A minibinder for a bacterial Fur family protein

Target, a ferric uptake regulator (Fur) family protein: MVLDLLWMEKSHLSARDIFEKLNSRGRSIGHTSVYQNLEALQSAGVIECLDRANGRLYGYRSDPHSHLTCLDSGEIEDIDVELPQDLLDQIQQRTGFRIESYTLQLNGRRLLER

Starting binder, 73 residues: SPPSKRERAREALEEIAREEGLSPEEFDFLAAVAFLIADGNFAVAKELAKGLTPRQPRILRRMLLAIEEIERQ

Structure prediction before any mutation:
Amino acid sequence: MVLDLLWMEKSHLSARDIFEKLNSRGRSIGHTSVYQNLEALQSAGVIECLDRANGRLYGYRSDPHSHLTCLDSGEIEDIDVELPQDLLDQIQQRTGFRIESYTLQLNGRRLLER
Amino acid sequence: SPPSKRERAREALEEIAREEGLSPEEFDFLAAVAFLIADGNFAVAKELAKGLTPRQPRILRRMLLAIEEIERQ
Repeated sequence: MVLDLLWMEKSHLSARDIFEKLNSRGRSIGHTSVYQNLEALQSAGVIECLDRANGRLYGYRSDPHSHLTCLDSGEIEDIDVELPQDLLDQIQQRTGFRIESYTLQLNGRRLLER
Repeated sequence: SPPSKRERAREALEEIAREEGLSPEEFDFLAAVAFLIADGNFAVAKELAKGLTPRQPRILRRMLLAIEEIERQ
């Protein structure tokens, strides 16, 4: 139920958001049950938990991945971005390190006129 | 007679186990955790989940989604 909601929403939600969305679907679910479910899923590594200025947010992906944060709203999107191999090669040459993994944390604003 | 939702869920988990190459011991453990979560036994599931290996959270996620899909039918 909680996991299915996170999967369908494809966004990062607070425990309160999750509670409200589940109850708006005609379910009578207590706050404690929602928090305990989230704790079990996070402890099992099934979901991710992100600490942000507005509190703790939960996302459906737990594999290493990239995020795009909207600076106006604080909303976080999961993104799949692969850097061009020639850029990775340049970084490896410059640093002398073999790069084995990376994630991007992008912060930005919607592309609209001012 | 037709299989129950729980029997269909277990069959789905067995197929996931074959695809992922789980040993019988890994399957028994992960299926137990998945059904504990599905049944709302979160405190027990949380304690057991501390013993997961690094690849197992992804497999557990597959199992949980499969159980939820069948229970919605």

The site combined the target's N-terminal segment, around Leu3 and Asp4, with a helix running through Gln36, Glu39, Ala40 and Ala44 and with nearby loop residues, including Gly45, Val46 and Tyr60. The starting binder set its third helix against that target helix, while its fourth helix reached from the loops to the N-terminus. All structures here were computed, and every statement about binding is a prediction from a modeled interface rather than a measurement. Each candidate was made from, and compared with, the best design so far, called the template.

1. L52E was predicted to weaken binding. Leu52, in the loop between the binder's third and fourth helices, had rested against the target's Ala44, and with glutamate there the complex could not be modeled with confidence. An alanine methyl group offers a carboxylate no compensation for lost water, so a nonpolar neighbor probably suited it better. The starting design remained the template.

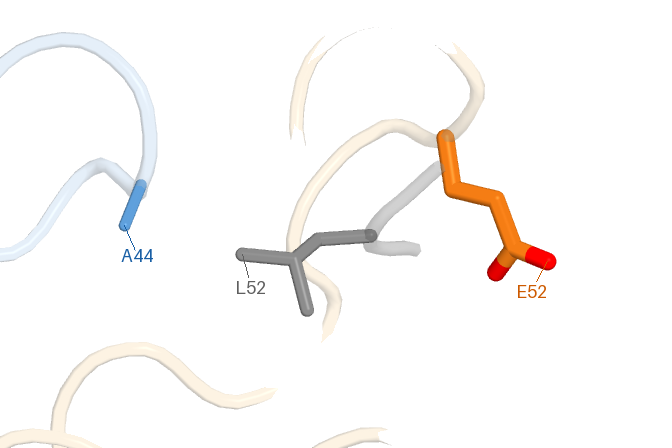
L52E beside the target's Ala44, with the old side chain in gray, the new one in orange and the target in blue. Each close-up shows one of several predicted models, with close polar atoms joined by dashes; the text follows the consensus of the predictions, so the two can differ.

2. R61F + E69R was predicted to be advantageous. Arg61, on the binder's fourth helix, had lain against the target's Val46 and Tyr60 and hydrogen-bonded to the backbone of the latter. Phenylalanine gave up that bond but kept both neighbors and also reached the target's Leu3 and Trp7, a hydrophobic patch well suited to an aromatic ring. Farther along the helix, Glu69 had made no lasting contact, whereas Arg69 formed a salt bridge with the target's Asp4. The binder's Glu68 also eased away from the like charge of Asp4 and met the target's Leu3, which the binder's Leu65 no longer touched. Either change could have supplied the gain, and both passed into the new template.

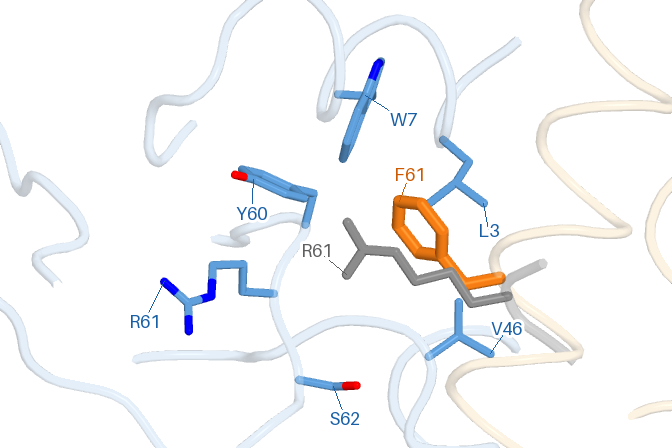
The binder's R61F change among target residues that include Leu3, Trp7, Val46 and Tyr60.

3. With K46H, predicted affinity fell sharply. From the binder's third helix, Lys46 had stretched along the target's Glu39 and Ser43 and paired its charge with Glu39. The histidine variant had no reliable placement on the target. Both charge and shape had changed, but one plausible reading is that a short, rigid ring could not follow the target helix as a long, flexible chain had. Lysine was kept.

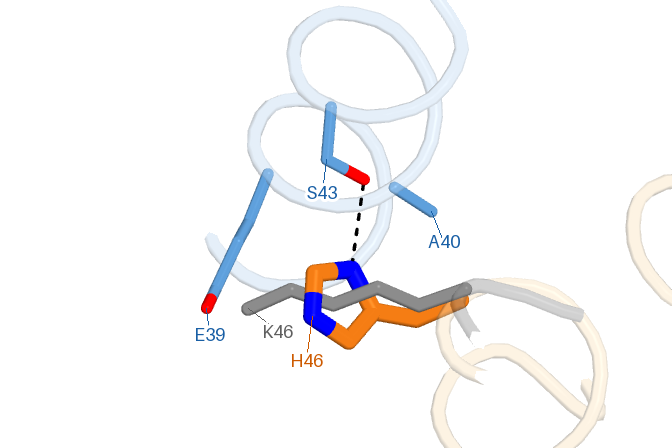
K46H facing the target's Glu39, Ala40 and Ser43.

4. F42Y + L64I + R72P was expected to help. At the start of the binder's third helix, Tyr42 preserved the phenylalanine's contacts with the target's Gln36, Asn37 and Ala40 and added a hydrogen bond to Asn37. Tyrosine suits such a mixed surface, offering a ring for packing and a hydroxyl for an amide. On the fourth helix, Ile64 held on to the target's Leu3 but not Val46, and the binder's Leu65 returned to Leu3. In the tail, Pro72 made no stable contact, removing both the arginine's salt bridge to the target's Asp4 and its unfavorable approach to the target's Arg25. The changes were carried forward together, their separate contributions unknown.

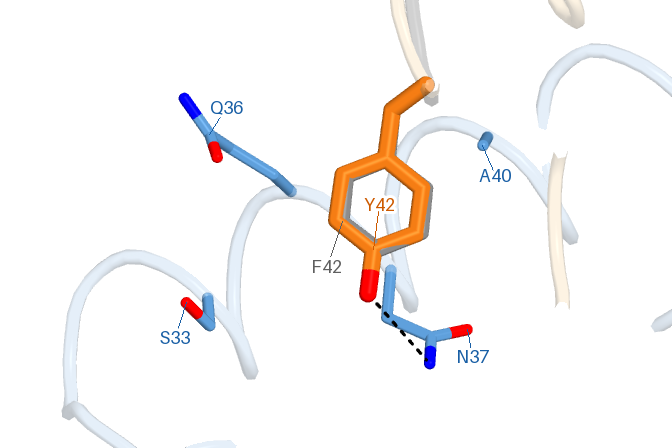
F42Y near the target's Ser33, Gln36, Asn37 and Ala40.

5. R69V was predicted to be severely damaging. With Arg72 gone, the binder's Arg69 had been the remaining salt-bridge partner of the target's Asp4, and the valine variant yielded no convincing complex. Valine is uncharged, short and a relatively poor helix former. The result suggested that this template relied on the charge pair, although a less stable helix may have contributed. Arginine stayed.

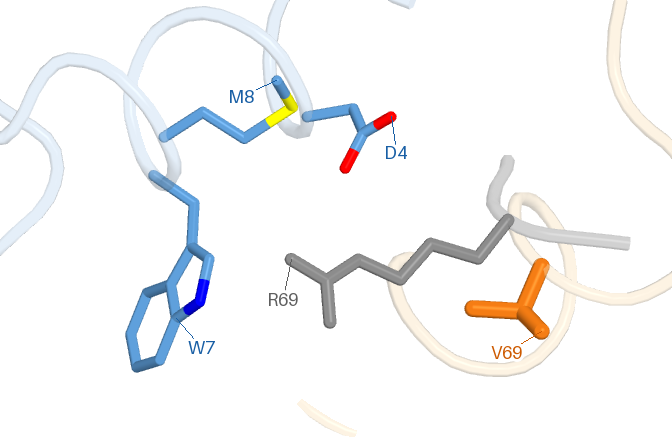
R69V near the target's Asp4, Trp7 and Met8.

6. A49M + L60W was expected to hurt binding badly. Ala49, on the binder's third helix, had sat against the target's Ala44, and Leu60, on the fourth, against the target's Val46. Both replacements were hydrophobic but larger, and the model no longer settled on a bound arrangement. Crowding at an already close fit was a likely cause, though it could not be assigned to either position. Neither change was retained.

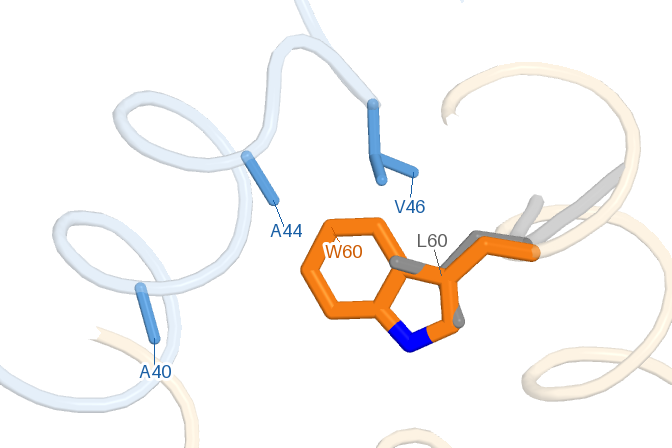
L60W, overlaid on the template's pose, with the target's Ala40, Ala44 and Val46.

7. For Y42S + F61W + L65M + E68L, predicted affinity dropped steeply. Serine removed the binder's ring from the target's Gln36, Asn37 and Ala40, while tryptophan enlarged the ring on the hydrophobic patch. Methionine replaced a leucine that by now touched the target's Leu3, Asp4 and Trp7. Leucine at binder position 68 could not reproduce the glutamate's hydrogen bonds to the backbone of the target's Met1, Leu3 and Asp4. No dependable complex emerged, and with so much altered no single cause could be identified. The template stood.

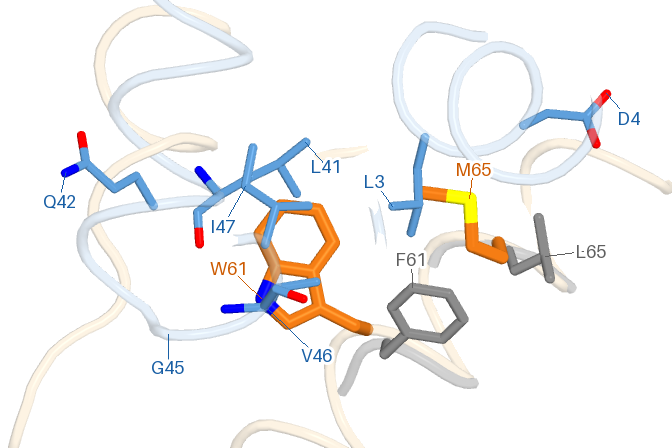
F61W and L65M, laid onto the template's pose, with target residues including Leu3, Asp4, Leu41 and Val46.

8. L65A + E68N + R69F was predicted to weaken binding greatly. All of these changes lay where the binder's fourth helix met the target's N-terminus, and the variant could not be placed with any certainty. Alanine offered less surface to the target's Leu3 and Trp7, and phenylalanine had no charge for its Asp4. The binder's Glu68 had probably capped the target's first helix, whose opening backbone NH groups attract a carboxylate, and the shorter, neutral asparagine would be a weaker substitute. Any of these losses might have mattered, and the candidate was dropped.

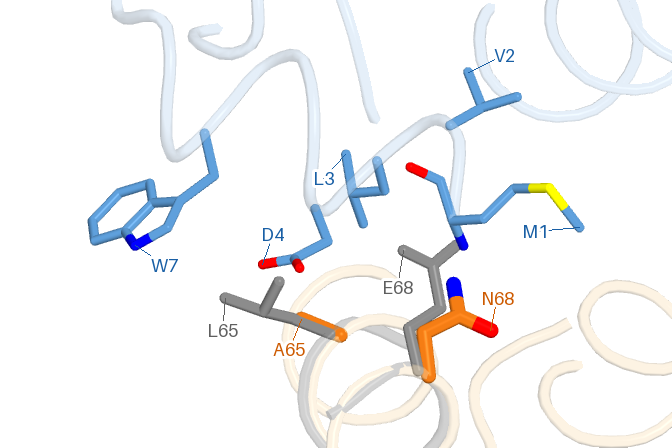
E68N and L65A, superposed on the template's pose, beside the target's Met1 to Asp4 and Trp7.

9. Y42D + K46F + E68F + Q73Y was predicted to be highly damaging. Aspartate took away the binder's ring beside the target's Asn37, while phenylalanines replaced both the flexible chain along the target's Glu39 and the hydrogen-bond acceptor at its N-terminus. The binder's terminal Gln73 had had no regular partner to lose. The modeled association was too uncertain to reveal new contacts, but added aromatic surface apparently did not make up for what was removed. None of the changes was adopted.

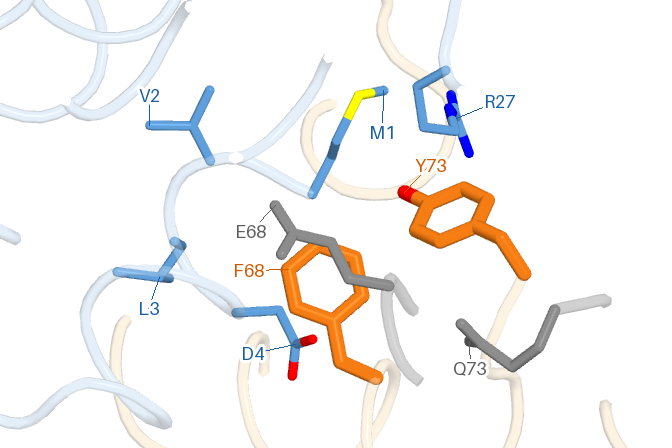
E68F and Q73Y near the target's Met1 to Asp4 and Arg27.

10. Predicted affinity fell a long way with L65K + E68D. Lysine put a charge where the binder's Leu65 had covered the target's Leu3 and Trp7, and the nearby target Asp4 did not appear to compensate. Aspartate preserved the charge of the binder's Glu68 but was shorter by a methylene group, perhaps too short to reach the target's backbone. Without a trustworthy model of the complex, the two explanations could not be separated. The template was unchanged.

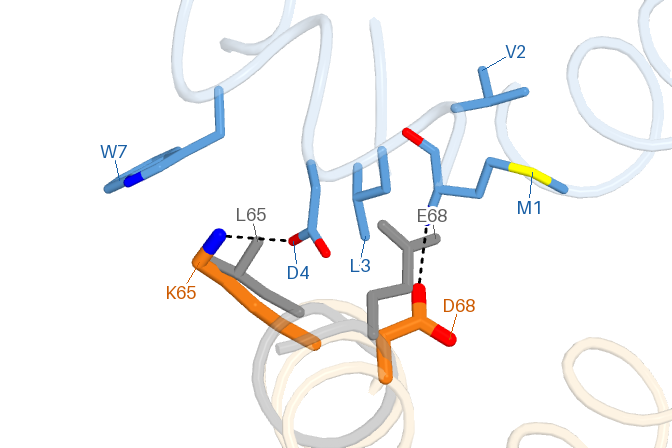
E68D and L65K beside the target's Met1 to Asp4 and Trp7.

11. Y42K + L52Q + R69M was expected to hurt considerably. The binder lost its aromatic contact with the target's Gln36, Asn37 and Ala40, its nonpolar contact from position 52 to Ala44, and its salt bridge to Asp4. No credible binding mode remained. The result agreed with the earlier single changes at positions 52 and 69, but did not show how much Lys42 added to the harm. This candidate was also set aside.

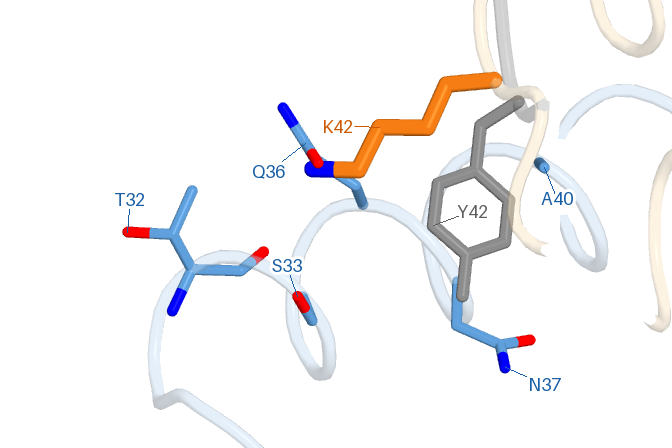
Y42K, placed on the template's pose, near the target's Gln36, Asn37 and Ala40.

12. F61Y was predicted to weaken binding drastically. The binder's Phe61 had nestled among the target's Leu3, Trp7, Val46 and Tyr60, and adding just a hydroxyl left the bound orientation unresolved. The original, flexible arginine had found a backbone partner for its polar end, whereas a hydroxyl fixed to a rigid ring may have clashed or been buried without one. Phenylalanine was retained.

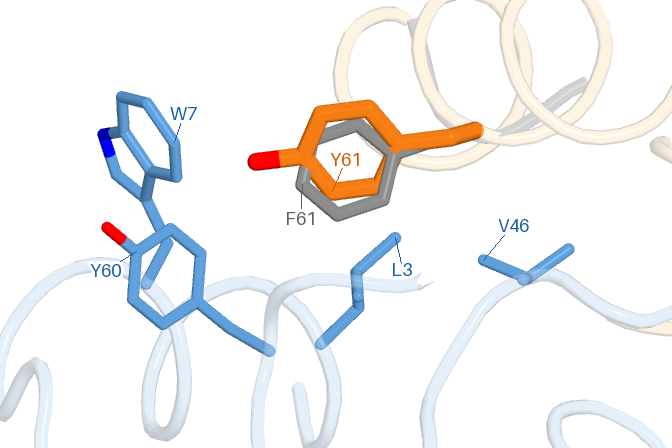
F61Y amid the target's Leu3, Trp7, Val46 and Tyr60.

13. P57M was expected to hurt markedly. Pro57, near the start of the binder's fourth helix, had fitted against the target's Gly45, and the methionine variant gave no well-defined complex. Glycine permits a very close approach, which a compact proline could exploit better than a long side chain. Proline may also have helped to set the local backbone shape. It remained in the template.

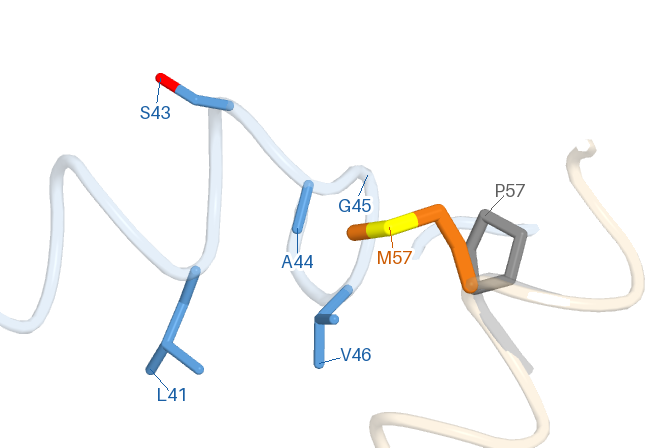
P57M, overlaid on the template's pose, near the target's Ala44, Gly45 and Val46.

14. A32S + P57K + F61R was predicted to be very damaging. Ala32, on the binder's second helix, had made no persistent contact with the target. Lysine displaced the proline beside the target's Gly45, and arginine withdrew the ring from the patch around its Leu3 and Trp7. The variant could not be docked convincingly. Since the starting binder had formed a modeled complex with Arg61, the loss of proline may well have contributed, as in the previous candidate. The template was kept.

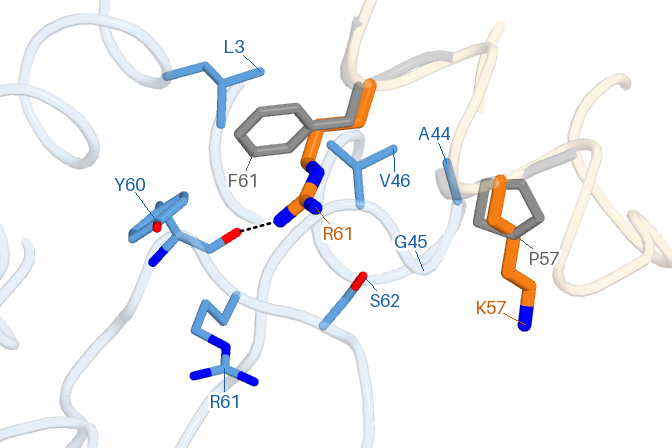
The binder's F61R and P57K changes with target residues including Leu3, Gly45, Val46 and Tyr60.

15. K46M was predicted to strengthen binding. Like lysine, the binder's Met46 lay along the target's Glu39, Ala40 and Ser43, although it made no salt bridge. Elsewhere, the binder's Ile64 gained contact with the target's Leu41, and its Gln73 formed a backbone hydrogen bond with the target's Arg27. The charge at position 46 was therefore dispensable in the model. Taken with the histidine result, this suggested that a long, unbranched chain was what mattered, and methionine could supply one without the cost of partly desolvating a charge. This candidate became the template.

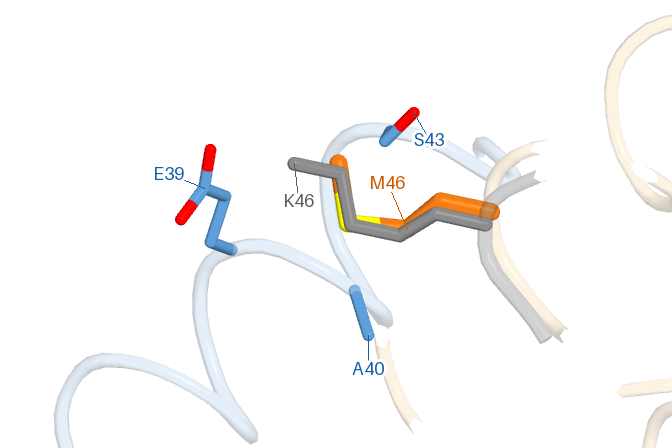
K46M alongside the target's Glu39, Ala40 and Ser43.

16. Y42Q + M46W + L52T + L60W brought a large fall in predicted affinity. Glutamine removed the binder's ring near the target's Asn37, and threonine offered less nonpolar surface to its Ala44. Bulky tryptophans replaced the methionine over the target's Ala40 and the leucine against its Val46. No secure fit was found. The result was consistent with earlier losses involving rings at binder positions 46 and 60, but isolated neither, and the changes were discarded.

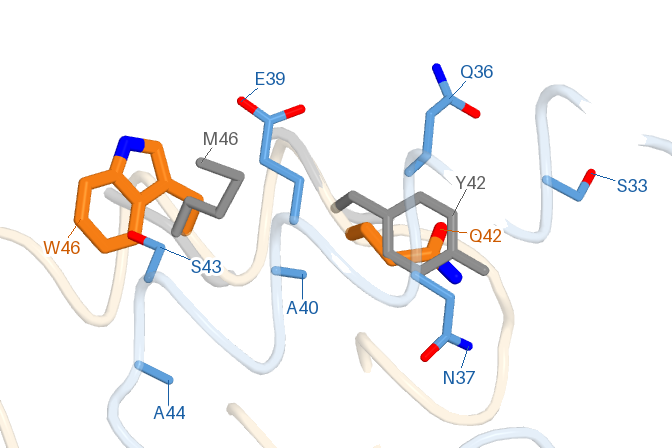
Y42Q and M46W, laid onto the template's pose, along the target's Gln36, Asn37, Glu39, Ala40 and Ser43.

17. P3M + L36R + V44E + I67V was predicted to be advantageous. These positions lay in the binder's N-terminal loop and its second, third and fourth helices, respectively. None made sustained contact with the target before or after, so the contacts did not explain the gain. An indirect effect on the binder's fold was possible. All of these changes were kept.

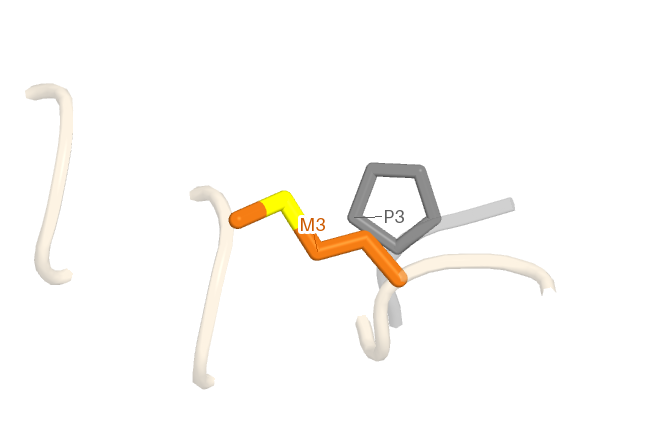
P3M in the binder, with no target residue close enough to be drawn.

Candidate 17 was the best design overall, with a confidently modeled interface and predicted binding far stronger than at the start. It combined the changes of candidates 2, 4, 15 and 17.

Final binder: SPMSKRERAREALEEIAREEGLSPEEFDFLAAVAFRIADGNYAEAMELAKGLTPRQPRILFRMILAVERIEPQ

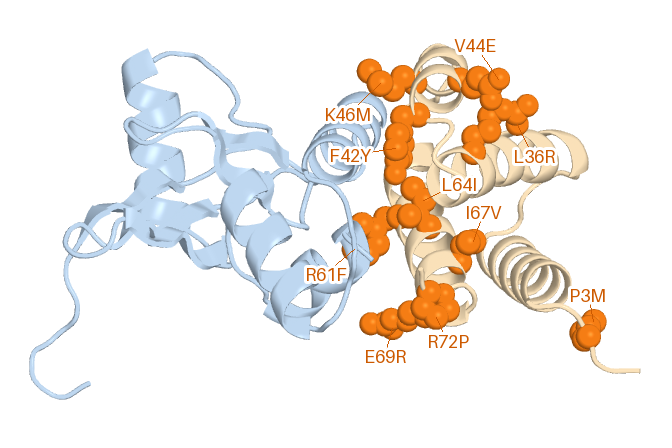
The whole final complex, with the target in pale blue, the binder in pale orange and the side chains that differ from the start as orange spheres.

The predictions favored a binder that covered the target's hydrophobic patch and met the polar groups on either side. Phenylalanine at binder position 61 suited the target's Leu3, Trp7, Val46 and Tyr60, flanked by the binder's aliphatic Leu60, Ile64 and Leu65. At the target's N-terminus, the preferred arrangement had glutamate at binder position 68 for the exposed backbone and arginine at 69 for Asp4. Along the target's other helix, it had tyrosine at binder position 42 for Asn37 and a long, flexible chain at 46, with methionine preferred to lysine. The binder's Ala49, Leu52 and Pro57 gave a close, nonpolar fit to the target's Ala44 and Gly45.

Single changes argued against a negative charge at binder position 52, histidine at 46, methionine at 57, a ring hydroxyl at 61 and valine in place of Arg69. The predictions also disfavored greater bulk at 49 and 60, loss of the ring at 42, and replacement of Leu65 or Glu68, although that evidence came only from combined changes.